The target, a Tir chaperone (CesT) family protein from Comamonadaceae: MNAIPSSPSPEAATRAQTDFLSQLALHIGVPVDSGFSLIAPHVVKGPAGLACRFHLHAERAAVLPEVLLPMAAQELAGAEVLKLLTLQAAILKEFGGYLGASAEGLLQLSSLSWIESPQDAATAMDMLNSLGVRVLQALVDEAVPASAPASA

The starting design, a 69-residue minibinder: SKKEDFKEAIKKEGLEDEEEILSRIDKLSDKQFSEFFNLLIESFEFGEGKEGITVDETIKITLDKIENS

Co-folded model of the target and the binder:
């Protein structure tokens, strides 16, 4: 399984999925008729300032939250890759989430499992936003290139 | 070089299998190291679960793939 499957379009969504997204929109704080603006590939700005979105299950009223980090996965330095490997084990074990790459190639955090509660999905997104900031800080604090002059 | 930068990162991290891993990385050609590093990045791109797998094990599995190819 290499990437999260594409979400259904608004025209293909069931009534249960549409009702789910209305409740999710309420919990996220966007207009209740704008629930599909939360679905990939669209993003919204999360509470910690990171781009975030949800993937909608093809057939069920369930989502996977995804927070995007402003880092291309293919451009990571060796120290960053090593640090991410270390963080991945802790993130999976303690929070039930994982680091990965988005469809666009950005570093991302997501839930391991589909979430069937709009309230739980919003709570998970808040947690992933906070975790994403901590991942970014850990990379800045510990992934200093050996002789980089710092920089502009 | 990226190889030397990665080796220095390993030394700073203090992995349990550090000596073995550094030795195996040293034996890689430049082309093999590039392939190894890209495979490590691909493990994040696909989001594959690492349940029960340590950092040391991930690196060694990736080295095995390069050394056997």
């Amino acid at each position: 399984m290499n990437a999260i499957p594409s979400s259904p379009s608004p025209e293909a969504a069931t009534r249960a999925q549409t009702d789910f997204l209305s409740q999710l929109a309420l919990h996220i704080g966007v207009p209740v008729d704008s629930g599909f603006s939360l679905i990939a590939p669209h993003v919204v700005k999360g509470p910690a300032g990171l781009a975030c979105r949800f993937h909608l299950h093809a057939e069920r009223a369930a989502v996977l939250p995804e927070v995007l980090l402003p880092m291309a996965a293919q451009e990571l330095a060796g120290a960053e890759v090593l640090k991410l490997l270390t963080l991945q084990a802790a993130i999976l074990k303690e929070f039930g989430g994982y680091l990965g790459a988005s469809a666009e190639g950005l570093l991302q955090l997501s839930s391991l499992s589909w979430i069937e509660s709009p309230q739980d999905a919003a709570t998970a997104m808040d947690m992933l936003n906070s975790l994403g900031v901590r991942v970014l800080q850990a990379l800045v604090d510990e992934a200093v290139p050996a002789s980089a002059p710092a920089s502009a | 070089s990226k190889k030397e930068d990665f080796k220095e990162a390993i030394k700073k991290e203090g992995l349990e299998d550090e000596e073995e891993i550094l030795s195996r990385i040293d034996k890689l050609s430049d082309k093999q190291f590039s392939e190894f590093f890209n495979l490590l990045i691909e493990s994040f791109e696909f989001g594959e679960g690492k349940e029960g797998i340590t950092v040391d094990e991930t690196i060694k599995i990736t080295l095995d793939k390069i050394e056997n190819s």

The site centres on a largely nonpolar target helix bearing Gly78, Ala79, Val81, Leu82, Leu84, Leu85 and Thr86, which the binder meets with its helices 1, 3 and 4. All structures and outcomes here are computed predictions, not laboratory measurements. Each variant swaps residues in the best binder so far, the incumbent, and is compared with it.

Problem: Does the Ser43→Asp variant retain less predicted affinity than the starting design?

Solution: No, it retains about the same. Ser43, in helix 3, only grazes target Leu85, and aspartate finds no lasting partner, so little seems to be at stake. The starting design remains the incumbent.

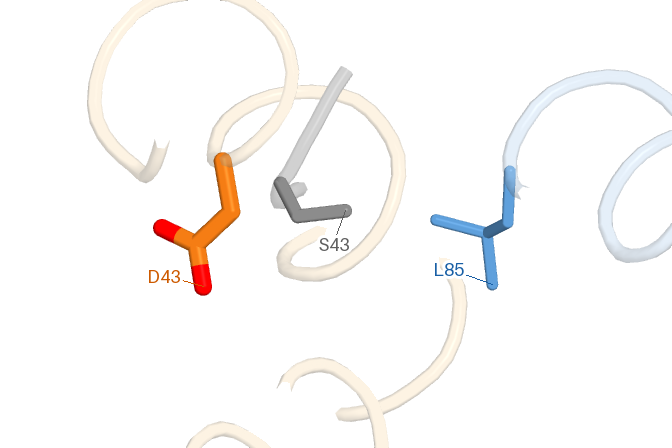
Ser43→Asp near target Leu85, with the old side chain gray, the new one orange and target residues blue. Dashes in these pictures mark polar contacts in a single prediction; a bond that most other predictions lack is treated as absent in the text.

Problem: In your opinion, does Phe37→Tyr push predicted affinity up or down?

Solution: Neither direction, it seems. Phe37, in helix 3, rests on target Ala77, Gly78 and Val81. Tyrosine keeps the last two packing contacts and hydrogen-bonds to the target backbone at Leu76, Ala77 and Gly78 as the pose shifts. These bonds may merely repay the cost of stripping water from the hydroxyl. The swap is not kept.

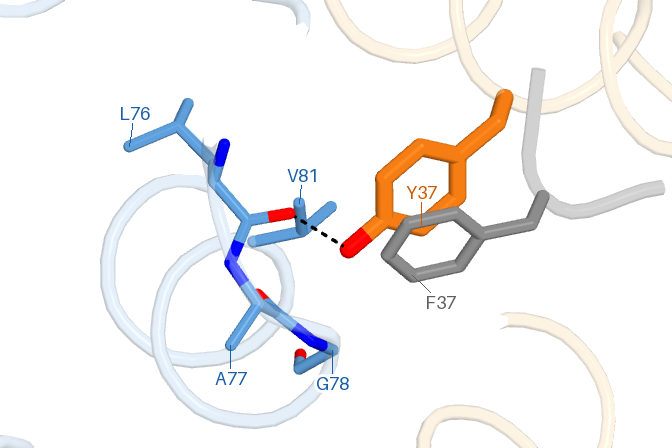
Phe37→Tyr with target Leu76, Ala77, Gly78 and Val81.

Problem: Evaluate the effect of Phe46→Leu on computed affinity.

Solution: No discernible effect is predicted. Phe46, in helix 3, lies against target Asn2, while leucine holds no steady contact. The ring appears to add little in this pose, and the incumbent stands.

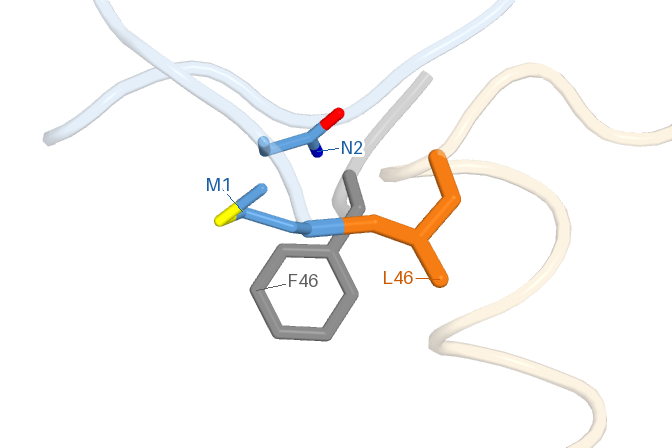
Phe46→Leu beside target Met1 and Asn2.

Problem: Is the variant with Phe46→Thr and Val55→Leu expected to bind more tightly than the incumbent?

Solution: No, it is expected to bind less tightly. In the incumbent, Phe46 meets target Asn2, and Val55, in helix 4, meets target Leu85 and Thr86. The variant cannot be placed reliably. Leucine may crowd the target helix, but neither swap can be blamed alone. Both are dropped.

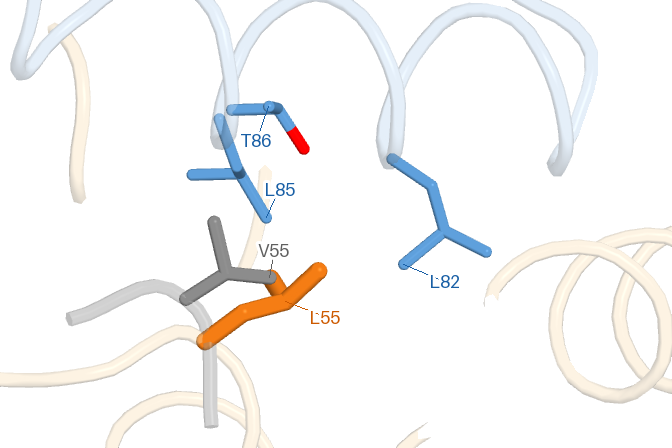
Val55→Leu with target Leu82, Leu85 and Thr86.

Problem: Characterise the predicted binding outcome of Phe6→Asn.

Solution: Predicted binding is greatly impaired. Phe6, in helix 1, covers target Gly78, where the absence of a side chain lets a ring approach the backbone. Small, polar asparagine probably cannot supply that cover, and no dependable pose emerges. Phe6 stays.

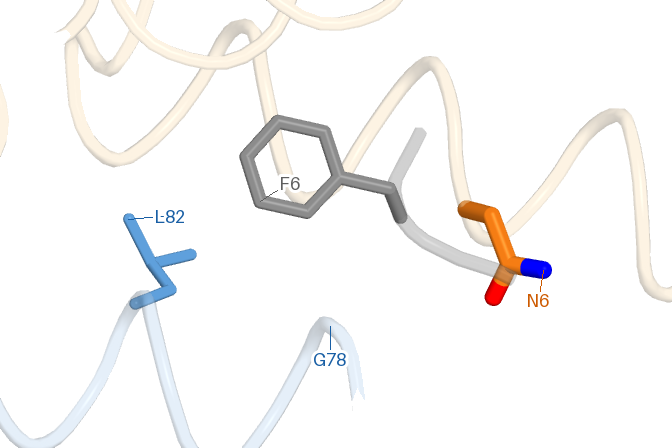
Phe6→Asn laid onto the earlier pose, with target Gly78 and Leu82.

Problem: Judge the Val55→Ala variant: does modelled binding drop?

Solution: No, it climbs sharply in the model. Alanine touches target Leu85 and Thr86 just as valine does. Elsewhere, binder Glu13, Leu15 and Ile59 gain packing against target Thr86, Leu82 and Leu85, respectively. The smaller side chain plausibly lets the helices settle closer. This variant becomes the incumbent.

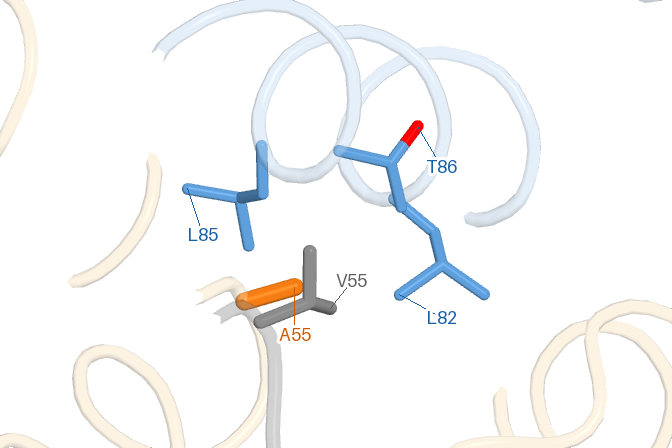
Val55→Ala with target Leu82, Leu85 and Thr86.

Problem: Does the Ile41→Tyr variant retain less predicted affinity than the incumbent?

Solution: Yes, it retains far less. Ile41, in helix 3, contacts target Ala73 and Gln74, and tyrosine adds target Ala101. However, binder Phe44 loses its backbone hydrogen bond to that alanine, and binder Leu15 and Ile59 lose their packing. The bulky ring may prop the interface open. Ile41 stays.

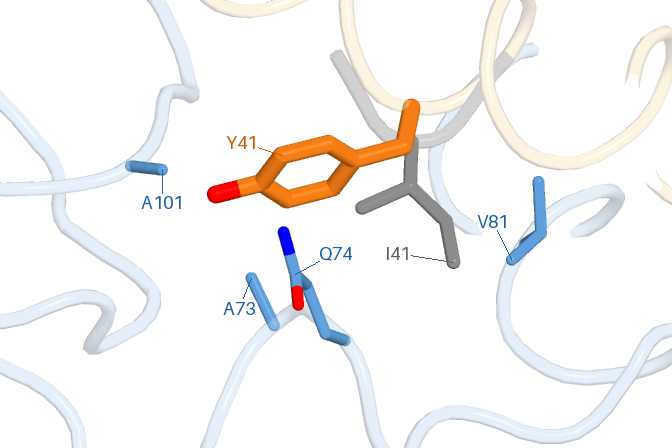
Ile41→Tyr among target Ala73, Gln74, Val81 and Ala101.

Problem: Would you say Phe44→Glu together with Ile53→Leu pushes computed affinity up or down?

Solution: Up. Phe44, in helix 3, packs against target Leu84, Leu85 and Gly100, its backbone bonding to target Tyr98 and Ala101. In a shifted pose, glutamate instead meets target Ala3 and hydrogen-bonds to the backbone of target Ile4, while binder Ser43 takes over the bond to target Ala101. At binder loop position 53, either residue only brushes target Ala89. The contacts change mainly around position 44, but the credit cannot be divided. Both swaps enter the incumbent.

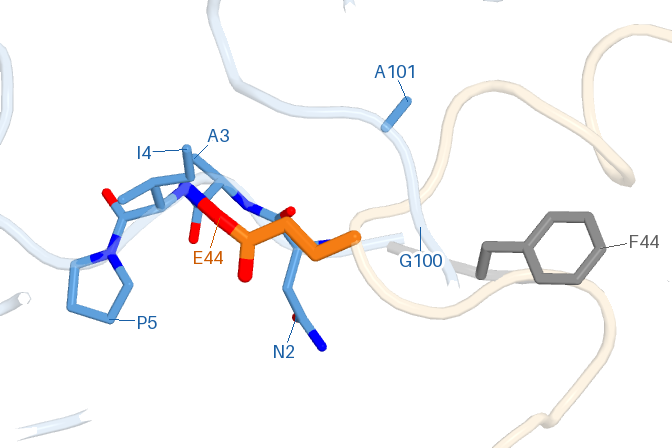
Phe44→Glu, the old binder laid onto the new pose, with target Asn2, Ala3, Ile4, Pro5, Gly100 and Ala101.

Problem: Evaluate the effect of Phe46→Thr alone on predicted affinity.

Solution: Predicted affinity decreases steeply. In this incumbent, Phe46 nestles among target Leu84, Leu99, Gly100, Ala101 and Leu107, with a backbone hydrogen bond to that Leu99. Threonine merely skims target Tyr98, and the pose moves. It is probably too small and polar for the pocket the ring now fills. Phe46 stays.

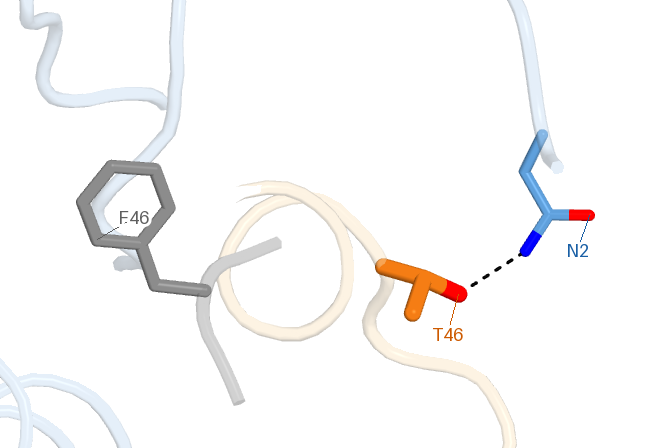
Phe46→Thr, the old binder laid onto the new pose, with target Asn2.

Problem: Is the Ile59→Leu variant expected to bind more tightly than the incumbent?

Solution: No, about as tightly. Both isomers reach target Leu85 from helix 4, suggesting that this contact tolerates either branching pattern. The incumbent stands.

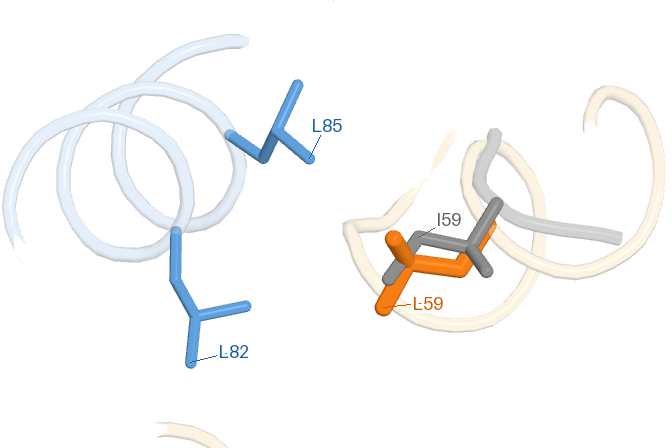
Ile59→Leu beside target Leu82 and Leu85.

Problem: Characterise the modelled binding outcome of Leu15→Ser.

Solution: Modelled binding is impaired. Leu15, in a loop, lightly touches target Leu82, whereas serine makes no stable contact. Binder Ile10 and Glu13 also lose packing against target Leu82 and Thr86, respectively, so leucine may help hold its neighbours in place. Leu15 stays.

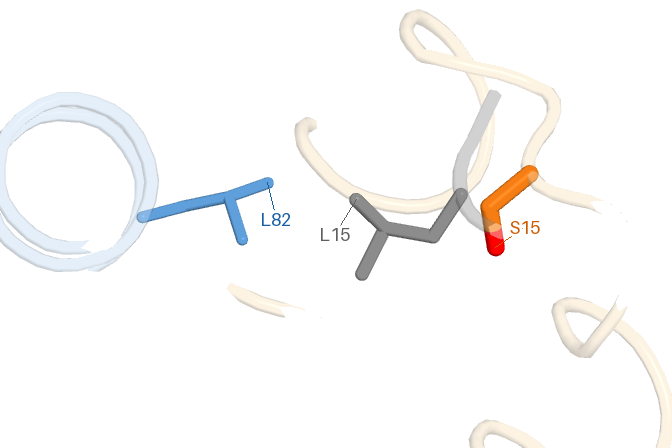
Leu15→Ser near target Leu82.

Problem: Judge the Leu40→Asn variant: does predicted binding drop?

Solution: Yes, it drops a long way. Leu40, in helix 3, sits against target Val81 and Leu85, and the variant yields no trustworthy pose. Asparagine is similar in size, but its amide would probably find no hydrogen-bond partner on these greasy side chains. Leu40 stays.

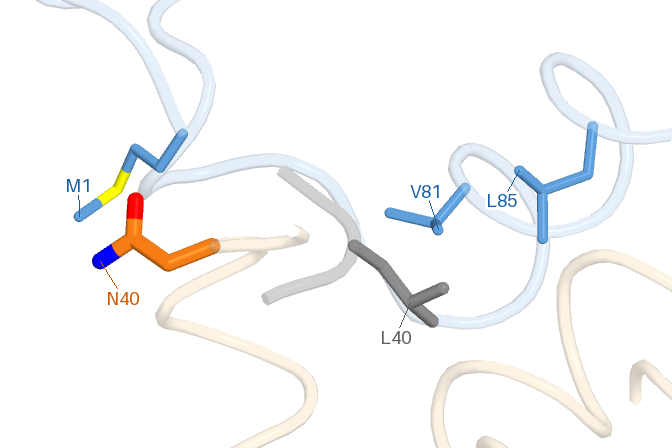
Leu40→Asn laid onto the earlier pose, with target Met1, Val81 and Leu85.

Problem: Does the Lys50→Ile variant retain less computed affinity than the incumbent?

Solution: Yes, it retains less. From its loop, Lys50 lies along target Tyr98 and Leu112. Isoleucine keeps only the latter, and binder Ser43 and Glu44 lose hydrogen bonds to the target. Lysine's long, flexible chain may provide reach that a branched residue lacks. Lys50 stays.

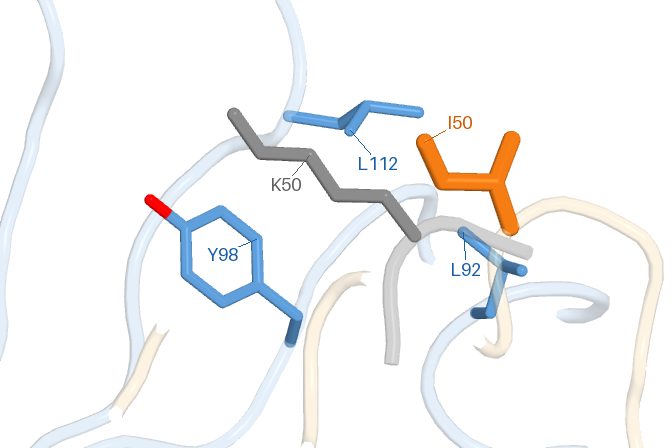
Lys50→Ile with target Leu92, Tyr98 and Leu112.

Problem: In your view, does Glu51→Arg push predicted affinity up or down?

Solution: Neither, apparently. Both side chains scarcely reach target Leu92 from the binder's loop, which may be why reversing the charge matters so little. The incumbent stands.

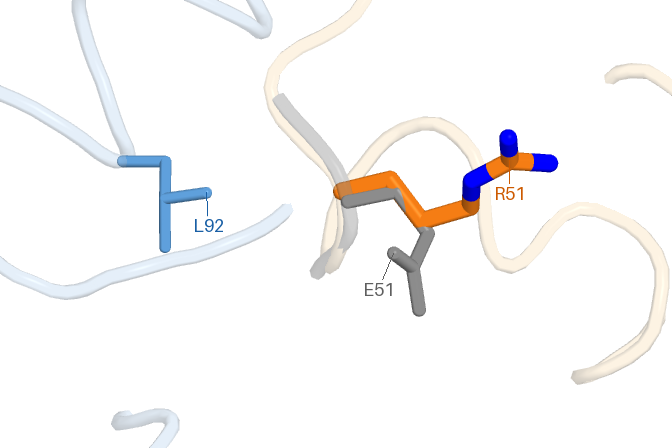
Glu51→Arg near target Leu92.

Problem: Evaluate the combined effect of Phe6→Leu and Glu13→Ser on computed affinity.

Solution: Computed affinity decreases greatly. Phe6 spans target Gly78 and Leu82, but leucine reaches only the glycine. Glu13 leans on target Leu82 and Thr86, but serine just grazes the leucine. Shortening both probably loosens helix 1, despite new hydrogen bonds from binder Asp5 to the target backbone. Each swap's share is unknown, and neither is kept.

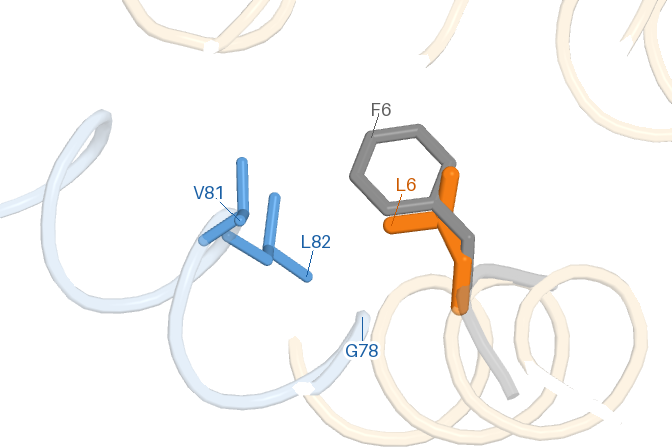
Phe6→Leu with target Gly78, Val81 and Leu82.

Problem: Is the Glu44→Ile variant expected to bind more tightly than the incumbent?

Solution: Yes, far more tightly, by prediction. Where glutamate engages target Ala3 and Ile4, isoleucine settles against target Val81, Leu84 and Leu85. The pose shifts, binder Glu13 gains a salt bridge with target Lys83, and binder Glu45 hydrogen-bonds to target Gln74. Phenylalanine reaches the same patch in lower-ranked designs, so compact shape may matter alongside nonpolar character, although those designs also differ at binder position 53. This variant becomes the incumbent.

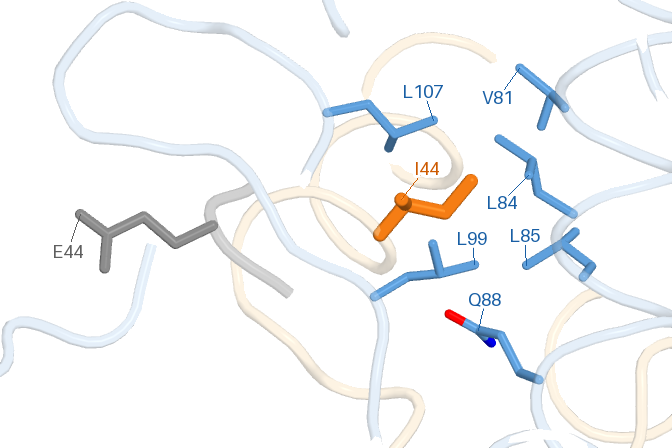
Glu44→Ile, the old binder laid onto the new pose, with target residues including Val81, Leu84 and Leu85.

The best design overall carries Phe44→Ile, Ile53→Leu and Val55→Ala. It has a confidently modelled interface and is predicted to bind far better than the start.

Its sequence: SKKEDFKEAIKKEGLEDEEEILSRIDKLSDKQFSEFFNLLIESIEFGEGKEGLTADETIKITLDKIENS

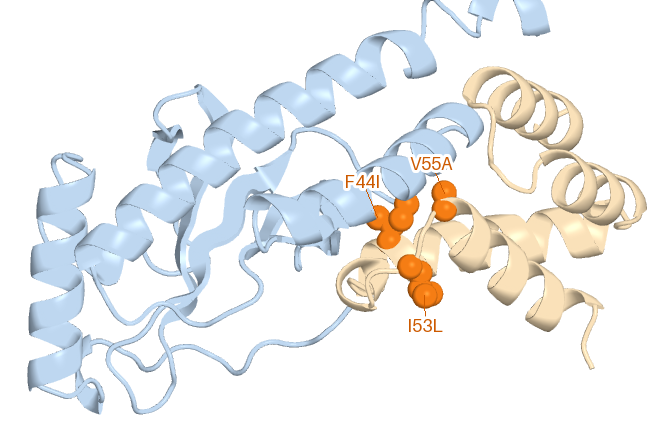
The final complex, with the target pale blue, the binder pale orange and side chains that differ from the start as orange spheres.

The predictions favor a closely fitted nonpolar face against the target helix. On the binder, that means Phe6 over target Gly78, Leu40 and Ile44 against target Val81 and Leu85, and a small Ala55 beside target Leu85 and Thr86. Binder Leu15, Ile41 and a long Lys50 support this core, as Glu13 may, though it is never changed alone. Binder Phe46 is worth keeping, although its importance seems to depend on the pose. Binder positions 37, 43, 51 and 59 tolerate the swaps tried. The choices to avoid are small polar side chains at binder positions 6, 15, 40 and 46, a bulky ring at 41, and extra size at 55.